# Designing an antibody Fv against a DUF2917 protein

Target, the DUF2917 domain-containing protein from Fluviibacter phosphoraccumulans: MSWIIQRICPRENSVYLVKESTGVIRQISVPGAESATIEGGNVLIQCKTGFSWLVNPDTGSRRRFQAAI

Starting Fv, with VH and VL each numbered sequentially: VH: QVQLVQSGAEVKETGESLNISCKVSGNSFTDYWISWVRQMPGNGLEWMGRIYPGDSNTNYRPSFQGHVTISADKSTSTAYLQWRSLKASDTAMYYCARGVTDRPAGFTDMGPLDIWGQGTMVTVSS VL: EIVMTQSPLTLPVTPGAPASISCRSSQSPLDSNGKPLVDWYLQKPGQSPQLLIYLGSRRASGVPDRFSGSGSGTDFTLKISRVEAEDVGVYYCMQVSPGYDFGQGTRLEIK

This is the structural model for those sequences.
């Protein structure tokens, strides 16, 4: 069962995911969220700050690291 | 088997208080959002708000904010819709409905309304 | 808040004939490549609503395959390939957003 990115809303500091099997919409809140992709079952979120977050969409657990730019 | 059983029909006068209930059986009460939906006579469905009984997180449609209170009692597995002072325009059928959520609980999920109570008719005379 | 506009509001259908119900949302997708967030509900006479379709096209458990949903952008359609007497009721589209926004309903009748 997989999450896909439904919408990215920088004004809300949010990435919205949907689970196709259930129709459930889940909000992931990350300050400065600008863009996101699905990477290996996790959500990779790029932030305006130059940092990135890797978020487990099932648990919400997350770690920050510096984006490669 | 999950079941939502609502309290019986109510006939009230304007200005009275009212508390209607939605008892949930067959699943963990604290793990699912419970929504309330209004259907005024001859009209369609209108979502009013919801509660997550696990942490009492409550959301309202702005037009209902301050007019009704949604609450839950974990010890009885029951959600409530409450008015402090009824208006004639509160005459309607009221449904509770379960919103699908993905486990584990604790997210602000919005899912389809997959299981509904039988409805509670509320009639408010002036 | 999203306004969901259904047409027709009343749909008389001969038994065995196909039926089609349209739903249009007031809001274009906002920076989205995702799935349509439209559900369909049926309220049979004297009954509670029941979920038929979610994510625009997926049938809920126990829903016959004569029901299908489609659409994209702001335009969505529910089709019944062959209407049966048990299909009588009011059909609501609904879009999930902050909250749940229902259409005004389409009453399906047997003529």
């Amino acid at each position: 069962m997989s999450w896909i990115i439904q919408r990215i809303c920088p004004r809300e500091n949010s990435v919205y995911l949907v689970k196709e099997s259930t129709g459930v919409i889940r909000q992931i809140s990350v300050p400065g969220a600008e863009s996101a992709t699905i990477e290996g079952g996790n959500v990779l979120i790029q932030c305006k700050t130059g940092f990135s977050w890797l978020v487990n969409p099932d648990t919400g657990s997350r770690r920050r690291f510096q984006a490669a730019i | 088997q999950v079941q939502l059983v609502q309290s019986g029909a109510e006939v009230k006068e304007t200005g009275e208080s009212l508390n209607i209930s939605c008892k949930v059986s067959g699943n963990s009460f604290t793990d699912y959002w419970i929504s309330w939906v209004r259907q005024m006579p001859g009209n369609g469905l209108e979502w009013m708000g919801r509660i997550y009984p696990g942490d009492s997180n409550t959301n309202y449609r702005p037009s209902f904010q301050g007019h009704v209170t949604i609450s839950a009692d974990k010890s009885t597995s029951t959600a409530y819709l409450q008015w402090r002072s009824l208006k004639a325009s509160d005459t309607a059928m009221y449904y509770c409905a379960r919103g699908v959520t993905d486990r584990p609980a604790g997210f602000t999920d919005m899912g389809p309304l997959d299981i509904w109570g039988q409805g509670t008719m509320v009639t408010v005379s002036s | 808040e999203i306004v969901m506009t259904q047409s027709p509001l009343t749909l008389p259908v001969t038994p065995g004939a196909p039926a089609s119900i349209s739903c249009r949302s007031s809001q274009s997708p906002l920076d989205s490549n995702g799935k349509p967030l439209v559900d369909w509900y049926l309220q049979k006479p004297g009954q509670s609503p029941q979920l038929l379709i979610y994510l625009g096209s997926r049938r809920a458990s126990g829903v016959p395959d004569r029901f299908s949903g489609s659409g994209s952008g702001t335009d969505f359609t529910l089709k019944i390939s062959r209407v049966e007497a048990e299909d009588v009721g009011v059909y609501y589209c609904m879009q999930v957003s902050p909250g749940y926004d229902f259409g005004q309903g389409t009453r399906l009748e047997i003529k």

All structures and effects on binding described here are computed predictions, not measurements.

## Trial 1

VL S32 only grazes target Q6. Following S32E, how does predicted binding compare with the starting design?

Result: It is worse. No reliable pose emerges, and the serine's slight contact does not explain why.

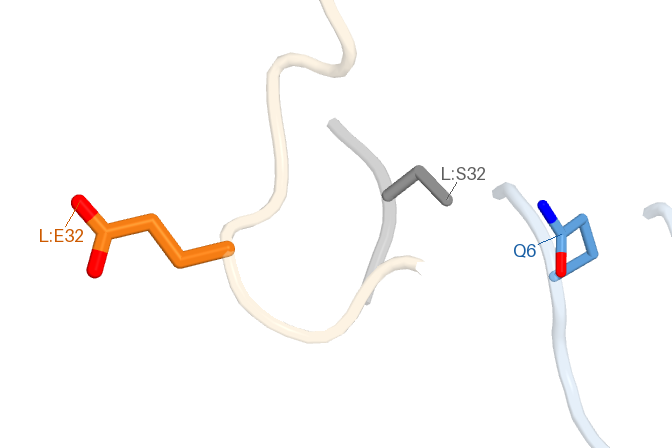
VL S32E overlaid on the earlier pose near target Q6, with old side chains gray, new ones orange and target residues blue. These views use one predicted model apiece and draw its polar contacts as dashes; the description keeps to bonds found in a majority of the models.

## Trial 2

VH D109 rests on target V24 and forms a salt bridge with R26, while VH M110 hydrogen-bonds to target I25, backbone to backbone. VL D31 brushes target I8, and VL G56 has no steady contact. What do VH D109T/M110Y and VL D31H/G56N do to binding?

Result: They are predicted to weaken it. VH Y110 keeps the backbone bond and packs against target I25, and VL H31 reaches target I8 and S35. However, VH T109 touches target R26 without a salt bridge, and VH D102 loses its packing on target W3 and K19. These losses may outweigh the gains.

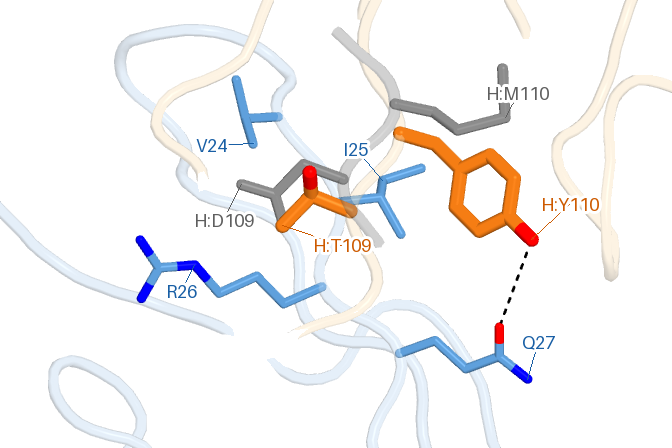
VH D109T/M110Y beside target V24, I25, R26 and Q27.

## Trial 3

VH D102 lies against target W3 and pairs with K19's charge. VL L30 skims target R7, and VL Y54 covers target S21–G23, hydrogen-bonding to S21's backbone. Would a variant with VH D102W and VL L30Q/Y54T bind less well than the starting design?

Result: Yes, far less well by prediction, with no dependable pose. Losing both a salt bridge and the tyrosine's broad contact is a plausible cause.

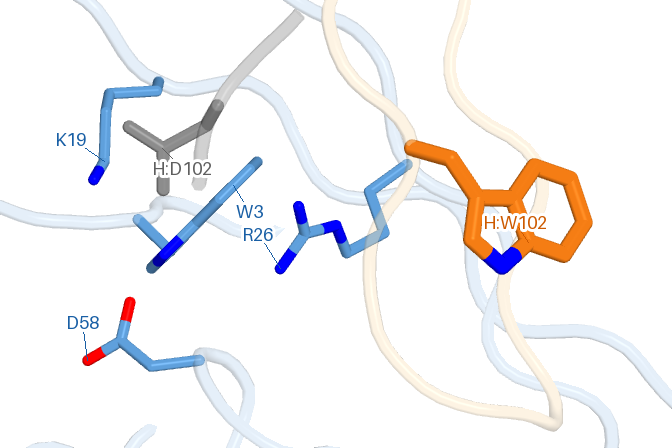
VH D102W overlaid on the earlier pose near target W3, K19, R26 and D58.

## Trial 4

VH T108 lightly touches target I25–Q27, VL G34 grazes target I5 and Q6, and VL L55 packs against target V18, E20 and G23. Following VH T108N and VL G34D/L55I, how does predicted binding compare?

Result: It is comparable, and the starting design stays. VH N108 and VL D34 remain peripheral. VL I55 loses target G23 but keeps V18 and E20, as suits a similar hydrophobic side chain.

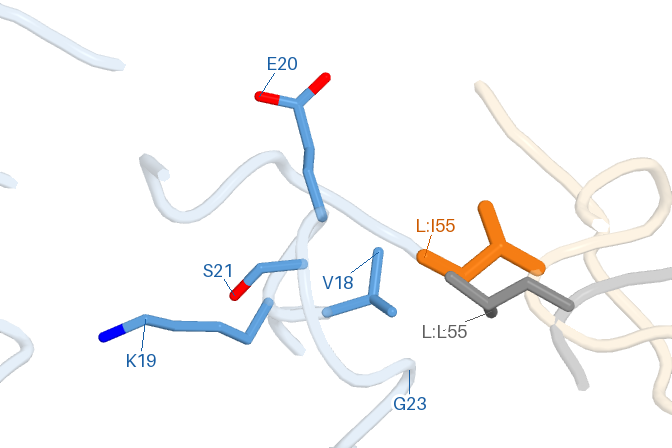
VL L55I among target V18, K19, E20, S21 and G23.

## Trial 5

VL G34, in CDR-L1, hardly touches target I5 and Q6. What does G34R do to binding?

Result: It strengthens predicted binding and is carried forward. The arginine hydrogen-bonds to the backbone of target Q6 and packs against Q6 and R7. Its reach apparently outweighs the cost of sitting near that second positive charge.

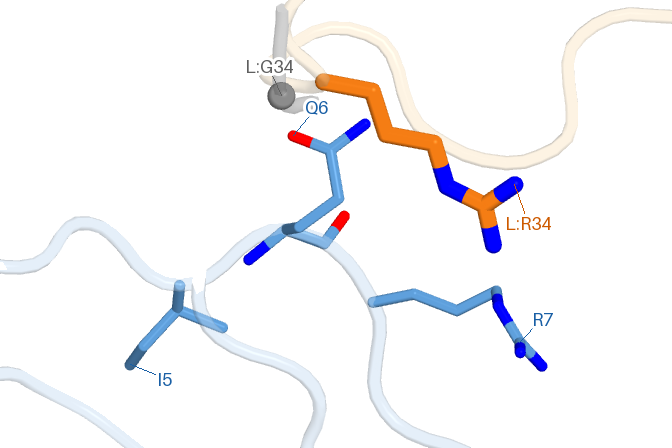
VL G34R beside target I5, Q6 and R7.

## Trial 6

VH D102 pairs with target K19, VH F107 lies across target R26, I28 and D58–G60, and VL Y54 covers target S21–G23. Would a variant with VH D102L/F107Y and VL Y54T bind less well than the best design so far?

Result: Yes, it is expected to bind far less well, and its pose is uncertain. As in trial 3, the aspartate and tyrosine disappear together, so the mild F107Y change cannot be judged separately.

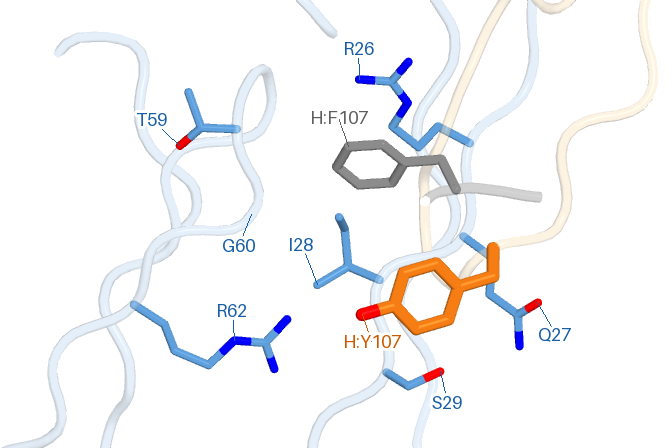
VH F107Y overlaid on the earlier pose near target R26, I28, T59 and G60.

## Trial 7

VH F107 and D109 both engage target R26, and VL L55 sits against target E20 and G23. Following VH F107Q/D109E and VL L55K, how does predicted binding compare with the best design so far?

Result: It is far worse, with no reliable pose. Two hydrophobic contact residues become polar, and the acid grows longer, which could misalign its salt bridge. Any of these might be responsible.

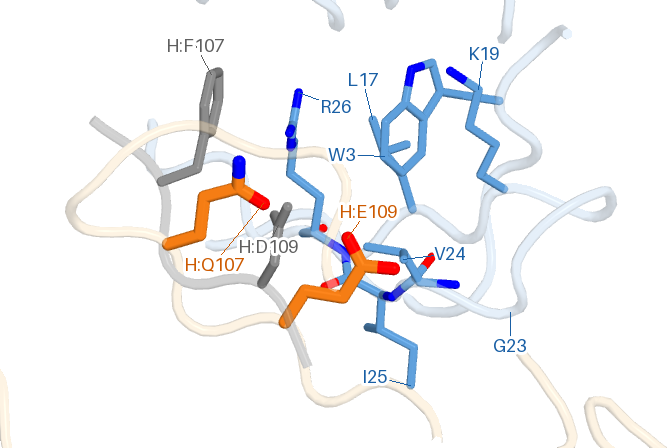
VH F107Q/D109E overlaid on the earlier pose near target K19, V24 and R26.

## Trial 8

VH P112, in CDR-H3, rests on target G23. What does P112E do to binding?

Result: It weakens predicted binding sharply, leaving the pose uncertain. Proline probably braces the loop and fits closely against the glycine, which a flexible, charged side chain would do poorly.

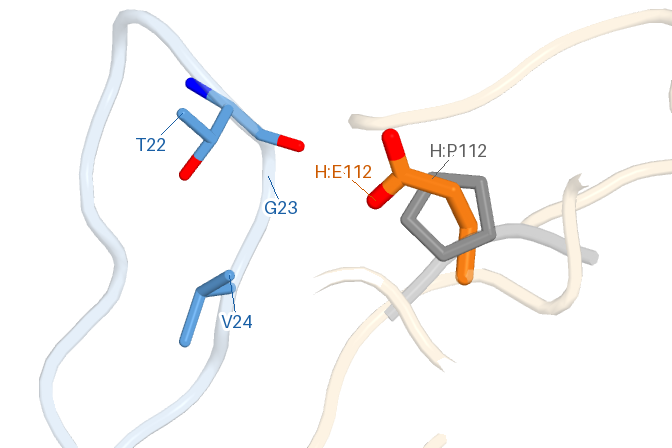
VH P112E near target T22, G23 and V24.

## Trial 9

VH D102 pairs with target K19, VH G111 skims target G23 and V24, and VL R34 bonds to target Q6. Would a variant with VH D102Y/G111N and VL R34M bind less well than the best design so far?

Result: Yes, far less well by prediction, and no dependable pose appears. Methionine cannot supply arginine's side-chain hydrogen bond, and the K19 salt bridge loses its acid again, so both are suspects.

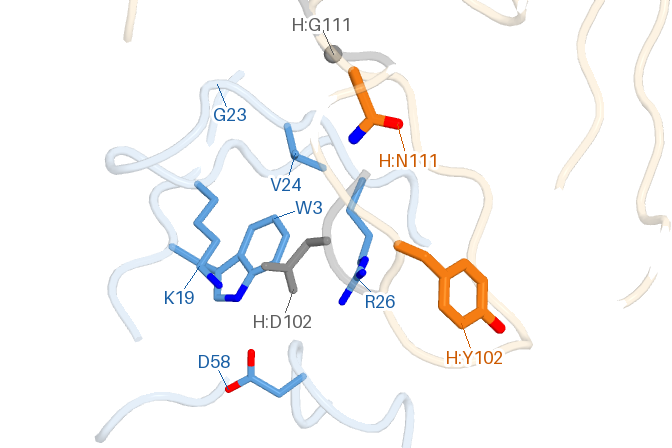
VH D102Y/G111N near target W3, K19, G23, V24 and R26.

## Trial 10

VH D109 touches target V24 and forms a salt bridge with R26. Following D109Y, how does predicted binding compare with the best design so far?

Result: It is far worse, with no trustworthy pose. Together with the threonine and glutamate variants, this lone change suggests that the site needs a short, negatively charged side chain.

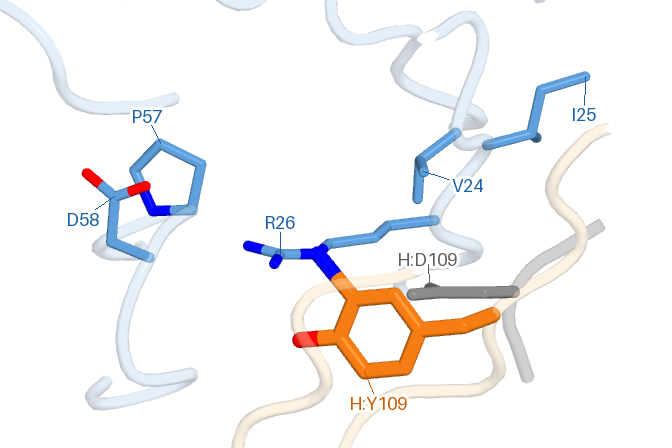
VH D109Y near target V24, I25, R26, P57 and D58.

## Trial 11

VH M110 bonds to target I25 through its backbone, while VL S32 and S97 currently have no steady contacts. What do VH M110Y and VL S32E/S97R do to binding?

Result: They strengthen predicted binding, and all three are kept. VH Y110 preserves the backbone bond. VL R97 forms a salt bridge with target E12, despite lying near R7. VL E32 and R34 pair their backbones with target I8 and Q6, suggesting that CDR-L1 now lines up along that strand. S32E alone fared worse in trial 1, so its effect seems to depend on its neighbours.

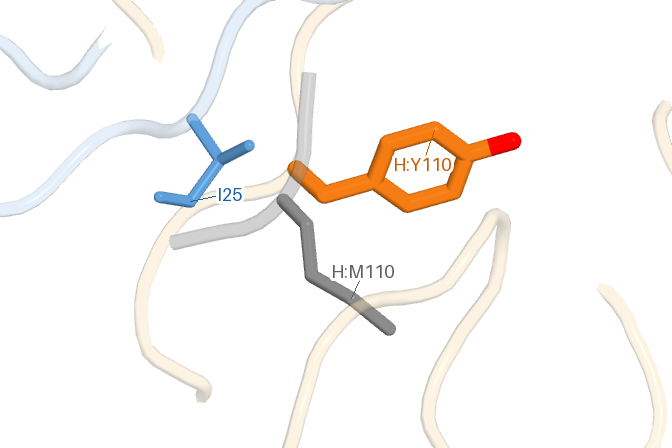
VH M110Y beside target I25.

## Trial 12

VH A105 grazes target R26, and VH P112 rests on target G23. VL E32 bonds to target I8, while VL V96 bonds to target R7 and packs against I25. Would a variant with VH A105L/P112G and VL E32Y/V96W bind less well than the best design so far?

Result: Yes, it is expected to bind far less well, with no settled pose. Losing the proline echoes trial 8, though three bulkier side chains could also crowd the interface.

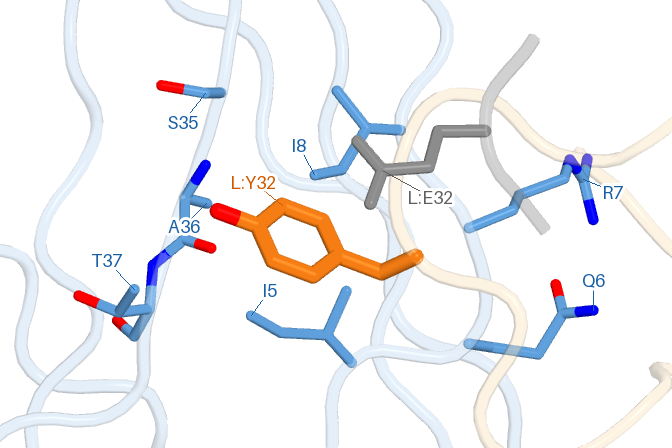
VL E32Y overlaid on the earlier pose near target Q6, R7, I8 and S35.

## Trial 13

VL S28 just brushes target R11. Following S28K, how does predicted binding compare with the best design so far?

Result: It is far worse. The lysine finds no steady partner, VL E32 loses target I8, and VL D31 loses target C9. CDR-L1 may have shifted, but the direct contacts at position 28 do not explain the drop.

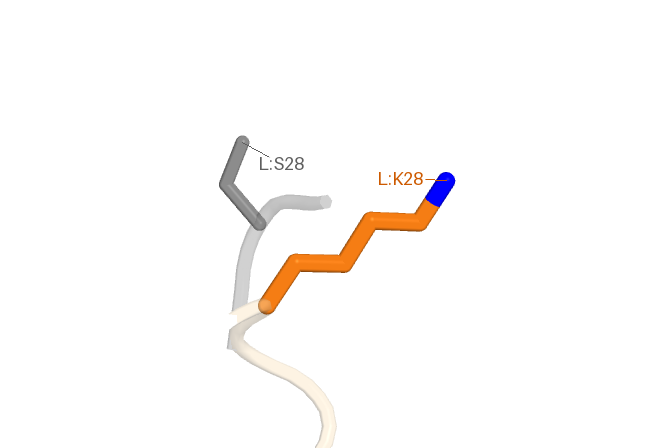
VL S28K with the old binder overlaid on the new pose and no target residue close enough to draw.

## Trial 14

VH Y52, in CDR-H2, makes no steady contact with the target. What does Y52D do to binding?

Result: Nothing notable; predicted binding holds steady, and the change is not kept. The aspartate makes no steady contact either, which likely explains the tolerance.

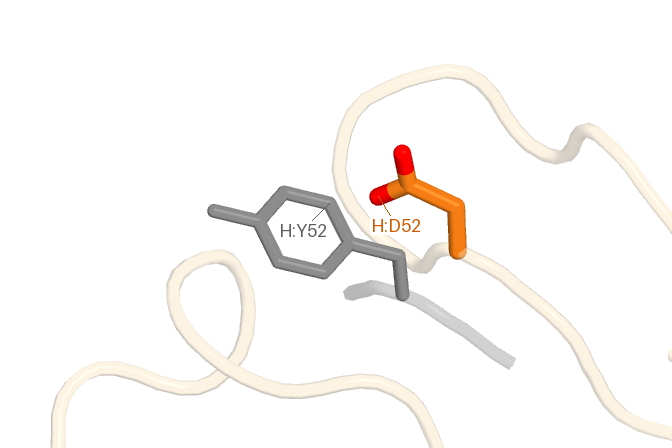
VH Y52D, with no target residue close enough to draw.

## Trial 15

VH T108 lightly touches target I25–Q27, and VL S28 brushes target R11. VH W33 and VL G56 lack steady contacts. Would a variant with VH W33F/T108P and VL S28K/G56N bind less well than the best design so far?

Result: No, it is predicted to bind better, and all four changes are kept. VH P108 packs against target Q27 and bonds to its backbone, perhaps by stiffening CDR-H3. The other three new residues make no steady contact. Elsewhere, VH A105 reaches target T59, and VL K35 forms a salt bridge with target E20. No single change can be credited, and the contacts do not explain why S28K is now tolerated.

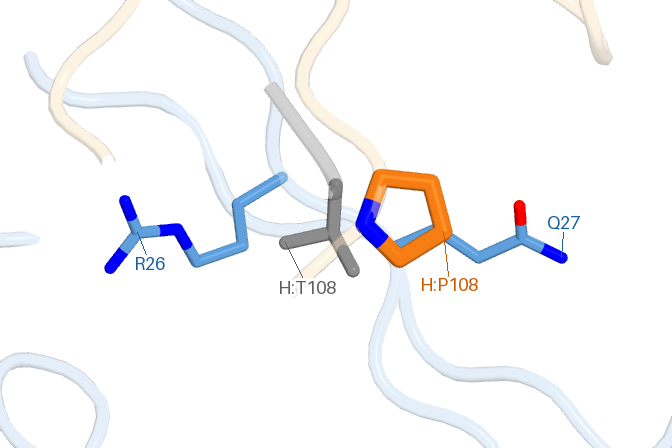
VH T108P beside target R26 and Q27.

## What does this target want from a binder?

The best design overall carries VH W33F/T108P/M110Y and VL S28K/S32E/G34R/G56N/S97R. It has a confidently modelled interface and is predicted to bind far better than the start.

Final design: VH: QVQLVQSGAEVKETGESLNISCKVSGNSFTDYFISWVRQMPGNGLEWMGRIYPGDSNTNYRPSFQGHVTISADKSTSTAYLQWRSLKASDTAMYYCARGVTDRPAGFPDYGPLDIWGQGTMVTVSS VL: EIVMTQSPLTLPVTPGAPASISCRSSQKPLDENRKPLVDWYLQKPGQSPQLLIYLNSRRASGVPDRFSGSGSGTDFTLKISRVEAEDVGVYYCMQVRPGYDFGQGTRLEIK

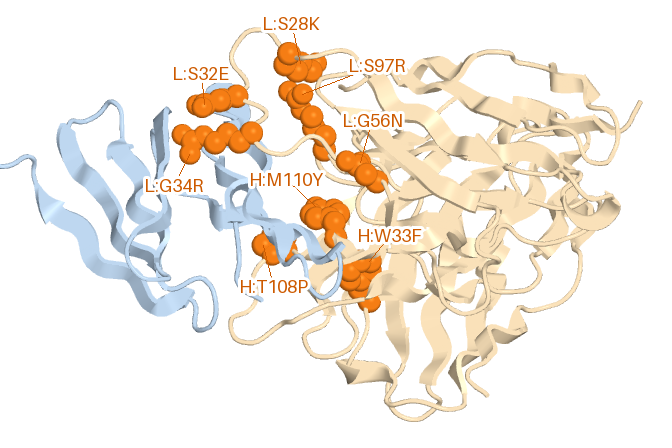
The final complex, with the target pale blue, the binder pale orange and changed side chains as orange spheres.

The predictions favor backbone pairing with two target strands: VH P108 and Y110 with target Q27 and I25, and VL E32, R34 and K35 with target I8 and Q6.

Single changes give the clearest side-chain preferences: aspartate at VH 109 for target R26, proline at VH 112 against target G23, and arginine over glycine at VL 34. Grouped changes more tentatively support an acid at VH 102 for target K19, phenylalanine at VH 107 over target R26, tyrosine at VL 54 by target T22, and leucine or isoleucine at VL 55 by target E20.

The predictions argue against removing the CDR-H3 aspartates or putting a charge at VH 112. They also discourage judging CDR-L1 changes out of context, since VL S32E and S28K each lower predicted binding alone yet both appear in the best design.